User: The target is tetraacyldisaccharide 4'-kinase from Nitrospirota: MNIAEYLYYLGLSAKKYLALKNQKRLPHRVISIGNITLGGTGKTPAAIAVAEEAKKRGFLPVILTRGYKGNAQGPCFVTRGEKPLLTALQAGDEPLLMAERLSGVPIVKGTDRYEAGMYAIKEIEGLRAAKEVISKSPSPSPSPSRGEGPNTAPPLRGGDEGEGEIQAIDSPFSDHGSPLFILDDGFQHWKLYRDRDIVLIDSRNPFGSRKLFPAGRLREPLTALNRADVIMITKAEREDAGLIAEIRRYNRHAPIFFSEHRVAAVRSGTGDRKAPDWLQDRKVFCFCGLADPESFRKTVAGSGADVAGMKAYRDHHRYCQQDVADIVKESASSGAAWIITTEKDFVKLRNLDLPQNILIIEIAFIADQTFFESVFA
The starting design is a 69-residue minibinder: MEEMSPEQFERVLKRMARKFGRANGIPLDSREDLEQLADNIAMFLQAYKEFMDDYADAEEDGDYARLFQ

Folding the sequences together gives this model.
């Protein structure tokens, strides 16, 4: 072990030590989604899936995401549950993607997740209190006398008609449901108590060299896997018995699940959705700013499209109007009828003048329902 | 390498604090003085890790300028 790796290990140990001396607890359930490696492990798709399931279970999910430390500002909303309130530069690509994919889900950025959570609670309570006052106000509106008989509305049997949609009118989120916090990248956030720790492991490169940063890609020693309550092996094409066995050396309790990423839809720039098989035999030009652009090309070709060309930018590329012009020109030269990109790239393109034939690939996180039973147990 | 418990790490911190105090002539006779210096050492180590995390993010994004903001 080299000295830089050892100092990182001591710093990790110090973070844990300091945080646990003064651990805070939110007054609502907290689920953490995280990993022990640097780089993408599928946290964003997993966070979206967990938030959607929390909504189905009657919670008001609230995502707490990391703020960039140099920002120096307190917690702020990426969204209250409707449209994004921040640009991609202010929020980051992944929080903005979550804001676009999720309806009725507040997303708060802040380096202190406890403060971000309390900030969200204050806003939620304020809006619910204000709406309650409005609903109890006498209606001075001159409704014409309704000369109708008393049977204009049959008695309700107490069923949950409207399933909350009626009460969400004019609100960015549900008027019901207990808040449930989802910590985006929260596995090392010891300062905040968690009810469940979900750890993601990328099936394609689970642990790299198995060394800590900067000697390797690990954020924590492999023994840290013991803290996971649920383990999800992401981007899996098949079960990997060797990886399962390696994980079981460190965690004998947590159930292990597998997820795959599947094309769920193809969306136009205006939001119209098409089934993935709509791409069959269509001539397309791809572009992306991803770490693995060939994976994106294969995904598009796998949907049946004729990929006529591709332009790859570096990961996290900041698009400008000239880039759009270059893409349009190269697409036309390839003879493609359509231009296809990722959702992550599209959130960075929203403020630009885009071609009418742009399409966005939507990826779904696919996991067995038993995964969600474990998460919400 | 194994994850240290907070109690194991506290013992490491106190050993560091005693060495630092001896090297710099800092009297650490009370339990409170030793614990305060140990906590200060922990805060430095945490800051180092946070800088290294920022460095890792900057390297991934190709934007090293933000390390100095």
How does it sit?

Expert: Binder helices 1 and 2 lie against the target's N-terminal helix, from L7 to K21. Helix 2 also reaches target L38, F213 and P214, while the binder's opening loop lies by target Y9, K16 and T223. All structures and outcomes here are computed predictions, with no experimental confirmation.

User: What happens with E2A, L45Q and E60K?

Expert: Binder E2 makes a backbone hydrogen bond to target Y9 and touches T223, L45 rests on target L10, and E60 sits near the like-charged target D315. The variant ranks far worse than the start, which remains the incumbent. It cannot be placed reliably on the target. Polar glutamine may suit target L10 poorly, but no mutation is isolated.

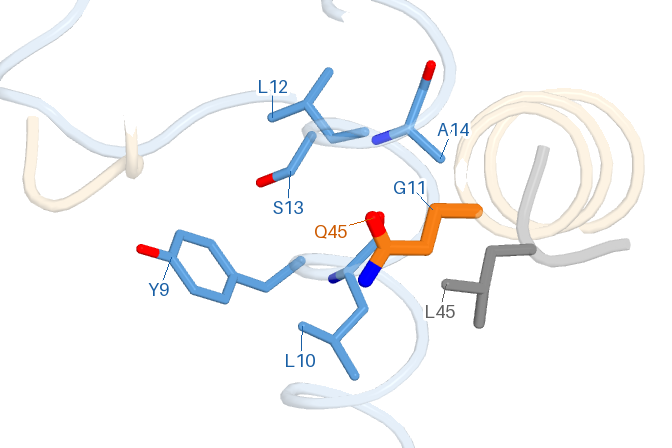
L45Q, overlaid on the earlier pose, with the old side chain gray, the new one orange and target Y9 through A14 blue. Only one of the repeated predictions is pictured each time, with dashes for its possible hydrogen bonds; the text counts only contacts that most of the models share.

User: What about E3I with E50Y?

Expert: Binder E3 forms salt bridges with target K16 and R227, while E50 has no consistent partner. This pair scores far below the incumbent and is dropped. Its placement is uncertain, plausibly because isoleucine cannot pair with those positive charges.

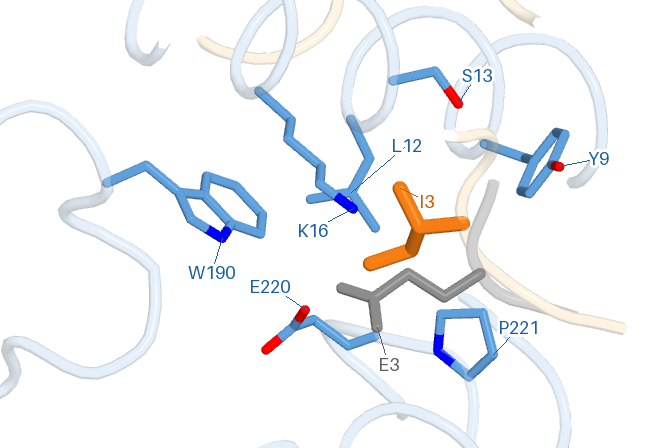
E3I beside target Y9, K16 and E220.

User: And M1P with Q46S?

Expert: Binder M1 touches target M1, E5, Y9 and L212, and Q46, in helix 2, meets target K15 and L18. Predicted affinity rises, and both mutations are kept. P1 retains target M1 and Y9, and S46 sits against target A14 and K15. Binder P6 gains target L20, and E50 gains a salt bridge to target K15. Proline may stiffen the loop, or serine may make room for that bridge.

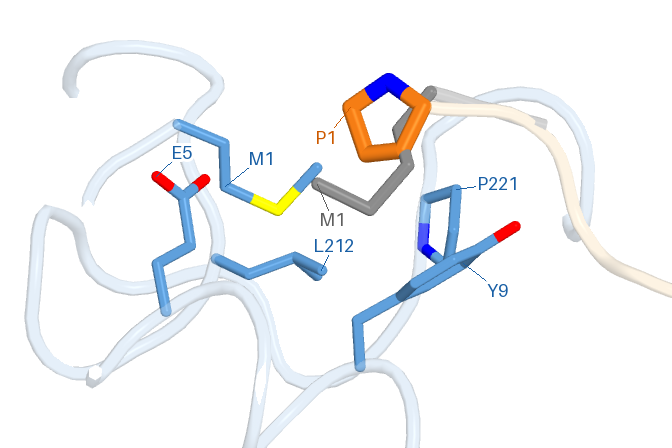
M1P beside target M1, E5, Y9 and L212.

User: How do E3D, F9M and D54E fare?

Expert: Binder E3 holds its salt bridges, F9 in helix 1 covers target L10, S13, A14 and Y17, and D54 grazes target K69. The variant ranks lower, so the incumbent stays. The binder sits differently, with none of the new residues in steady contact. Aspartate may be too short for the bridges at position 3, though the other mutations could contribute.

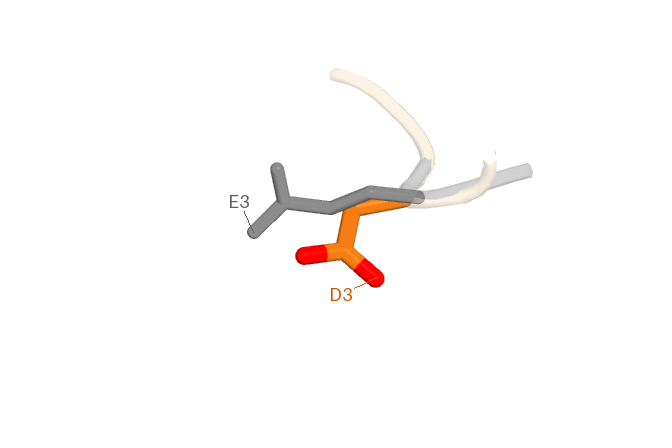
E3D, with the old binder overlaid on the new pose and no target residue close enough to draw.

User: What does Y48F do?

Expert: Binder Y48, in helix 2, lies against target L7 and Y8. The mutation scores below the incumbent and is set aside. Phenylalanine keeps L7 but loses Y8, suggesting that the hydroxyl helps this residue reach Y8.

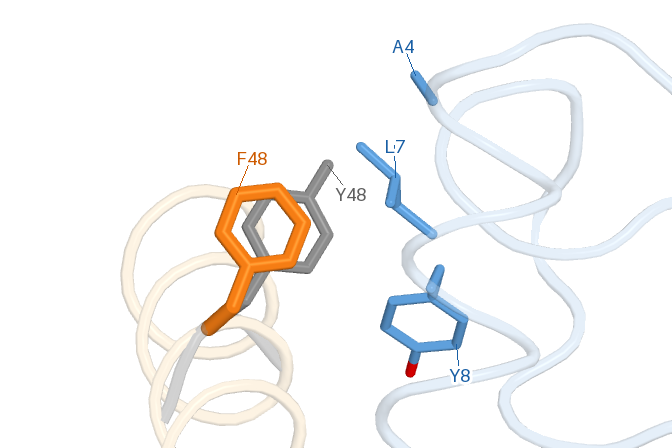
Y48F beside target A4, L7 and Y8.

User: And K49Y?

Expert: Binder K49 lies over target Y8, G11 and L12, close to the positive K15. This variant ranks higher and becomes the incumbent. Tyrosine keeps those contacts and also rests against K15. It probably relieves charge repulsion while its ring fills the space over glycine. Elsewhere, binder D53 trades a hydrogen bond to target Y8 for a salt bridge with target R66, and the binder's own R66 hydrogen-bonds to target Y68.

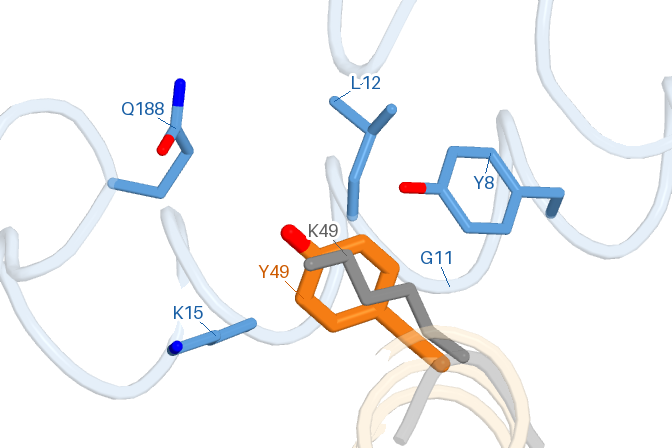
K49Y beside target Y8, G11, L12 and K15.

User: What comes of E2D?

Expert: Binder E2 has its backbone bond to target Y9 and its contact with T223. The ranking is essentially unchanged, and E2 stays. Aspartate preserves both interactions, so a shorter acid seems tolerated, although binder P1 loses target L212.

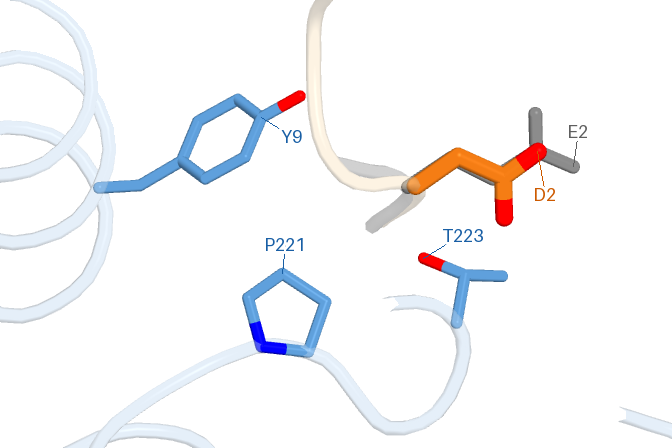
E2D beside target Y9, P221 and T223.

User: How about L13F?

Expert: Binder L13, in helix 1, leans on target Y17. Predicted affinity falls sharply, so leucine remains. No dependable arrangement of the complex emerges. The larger ring may crowd this spot, but there are no contacts to confirm that.

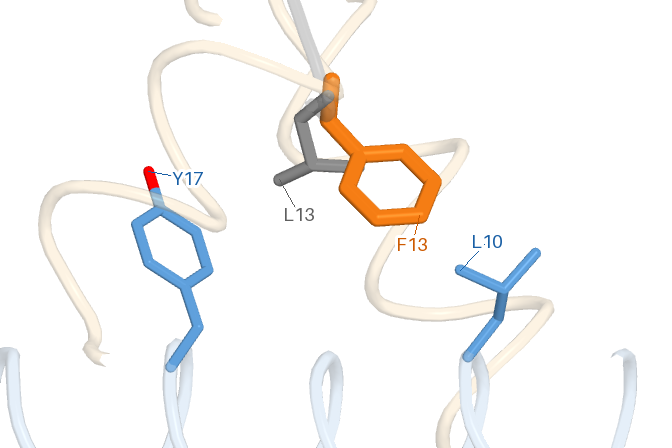
L13F beside target L10 and Y17.

User: And E2F?

Expert: Binder E2 still engages target Y9 and T223. The variant ranks worse and is discarded. Phenylalanine keeps the backbone bond but loses T223, and binder P1 comes away from target M1, Y9 and L212. The ring probably displaces the loop's tip, outweighing new hydrogen bonds from binder M4 and E10 to target Y9 and Y17, respectively.

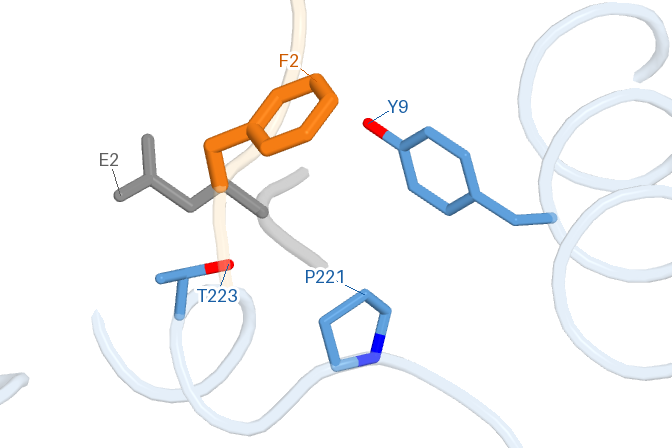
E2F beside target Y9, P221 and T223.

User: What happens with E3Y, L13Y and R66V?

Expert: Binder E3 pairs with target K16 and R227, L13 touches target Y17, and binder R66, in helix 3, hydrogen-bonds to target Y68. The combination ranks far lower, and none of it is kept. Y3 touches only target P221, and V66 meets target Y68 without the hydrogen bond. Y13 actually adds hydrogen bonds to the backbone of target L10 and A14. The lost salt bridges are a plausible cause, though bulk at position 13 may also cost something.

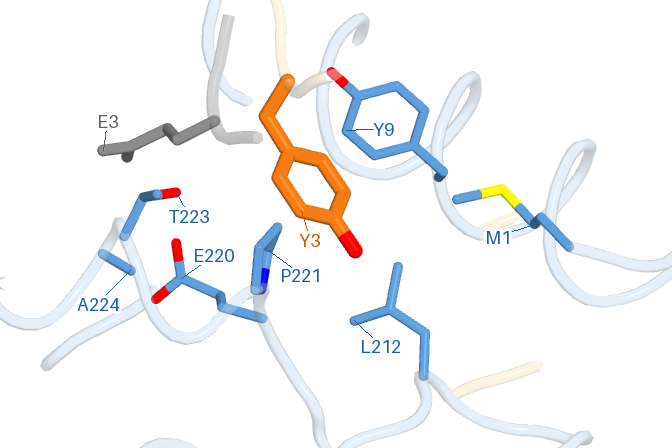
E3Y beside target E220, P221, T223 and A224.

User: What about F9M, D39H and D61T?

Expert: Binder F9 covers target L10, S13, A14 and Y17. In helix 2, D39 forms a salt bridge with target K21, and D61 brushes target H316. The variant scores above the incumbent, and all three mutations carry forward. M9 keeps that patch except L10, H39 gives up the bridge and grazes target L18, and T61 still brushes H316. Binder S46 also loses target A14. These changes are mostly losses and do not explain the gain.

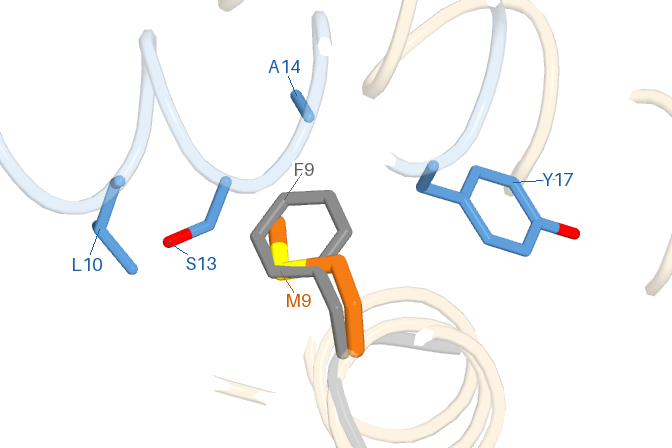
F9M beside target L10, S13, A14 and Y17.

User: How does A65E fare?

Expert: Binder A65, in helix 3, has no lasting contact with the target. The variant scores about level, so alanine stays. Glutamate finds no steady partner either, which probably explains the indifference.

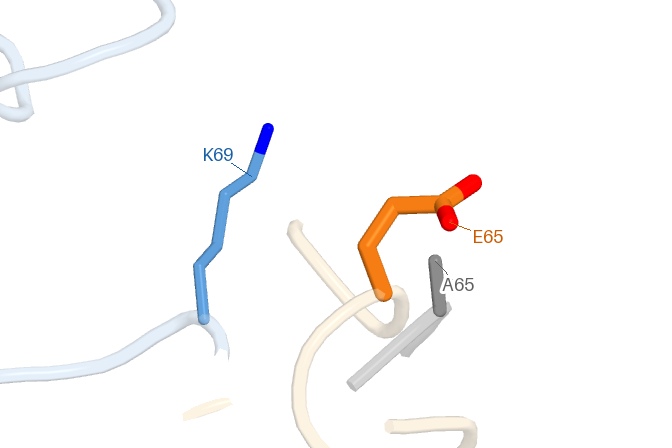
A65E with target K69.

User: And M43E?

Expert: Binder M43, in helix 2, rests against target L18. Predicted affinity hardly moves, and the incumbent stands. Glutamate also touches L18, presumably through the nonpolar stem of its side chain.

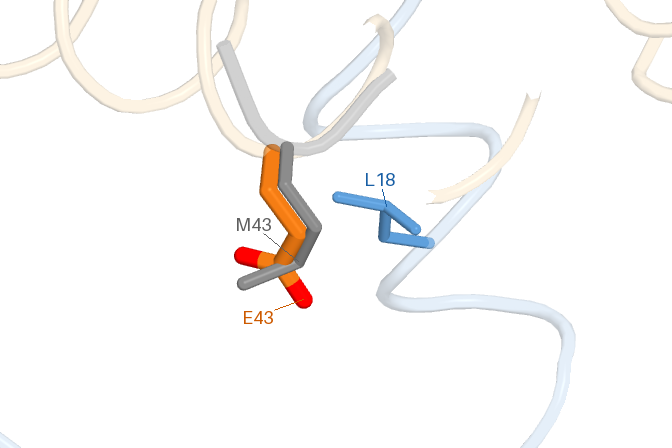
M43E beside target L18.

User: What do Y48F, D63N and A65E do together?

Expert: Binder Y48 now touches only target L7, D63 in a loop skims target Y68 and R318, and A65 has no partner. The variant ranks about the same and is not adopted. F48 keeps L7, while N63 and E65 make no consistent contact. Y48F may cost less here because there is no longer a contact with target Y8 to lose, though the accompanying mutations could mask a penalty.

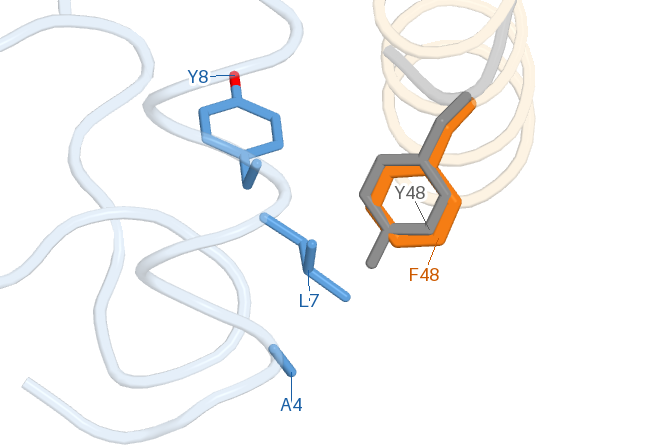
Y48F beside target A4, L7 and Y8.

User: Which design is best overall?

Expert: The incumbent, carrying M1P, F9M, D39H, Q46S, K49Y and D61T, ranks far better than the start and has a confidently predicted interface.

Its sequence is: PEEMSPEQMERVLKRMARKFGRANGIPLDSREDLEQLAHNIAMFLSAYYEFMDDYADAEETGDYARLFQ

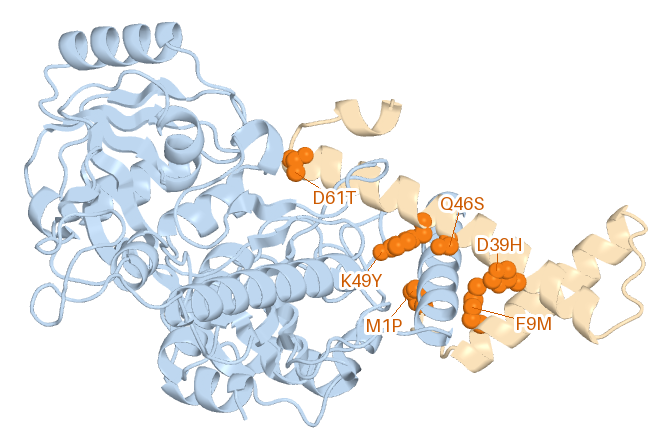
The final complex, with the target pale blue, the binder pale orange and side chains that differ from the start as orange spheres.

User: What does this target want from a binder?

Expert: The predictions favor a largely nonpolar face along the target's N-terminal helix. Binder M9, L13 and A42 gather around target Y17, and L45 and Y48 cover target L10 and L7. Binder M52, Y55 and A56 meet target F213, although no variant tests them. The clearest gain is tyrosine at binder position 49, over target G11, in place of a positive charge beside target K15. P1, M9, H39, S46 and T61 are favored only as parts of combinations.

Around that face, the predictions favor acids opposite the target's basic residues: binder E3 with target K16 and R227, E50 with target K15, and D53 and D54 with target R66. Binder position 2 accepts either acid, and positions 43 and 65 tolerate glutamate.

They disfavor phenylalanine at binder positions 2 and 13, and at 48 where tyrosine reaches target Y8. Replacing binder E3 or making L45 polar also looks risky, although that evidence comes only from variants with several mutations.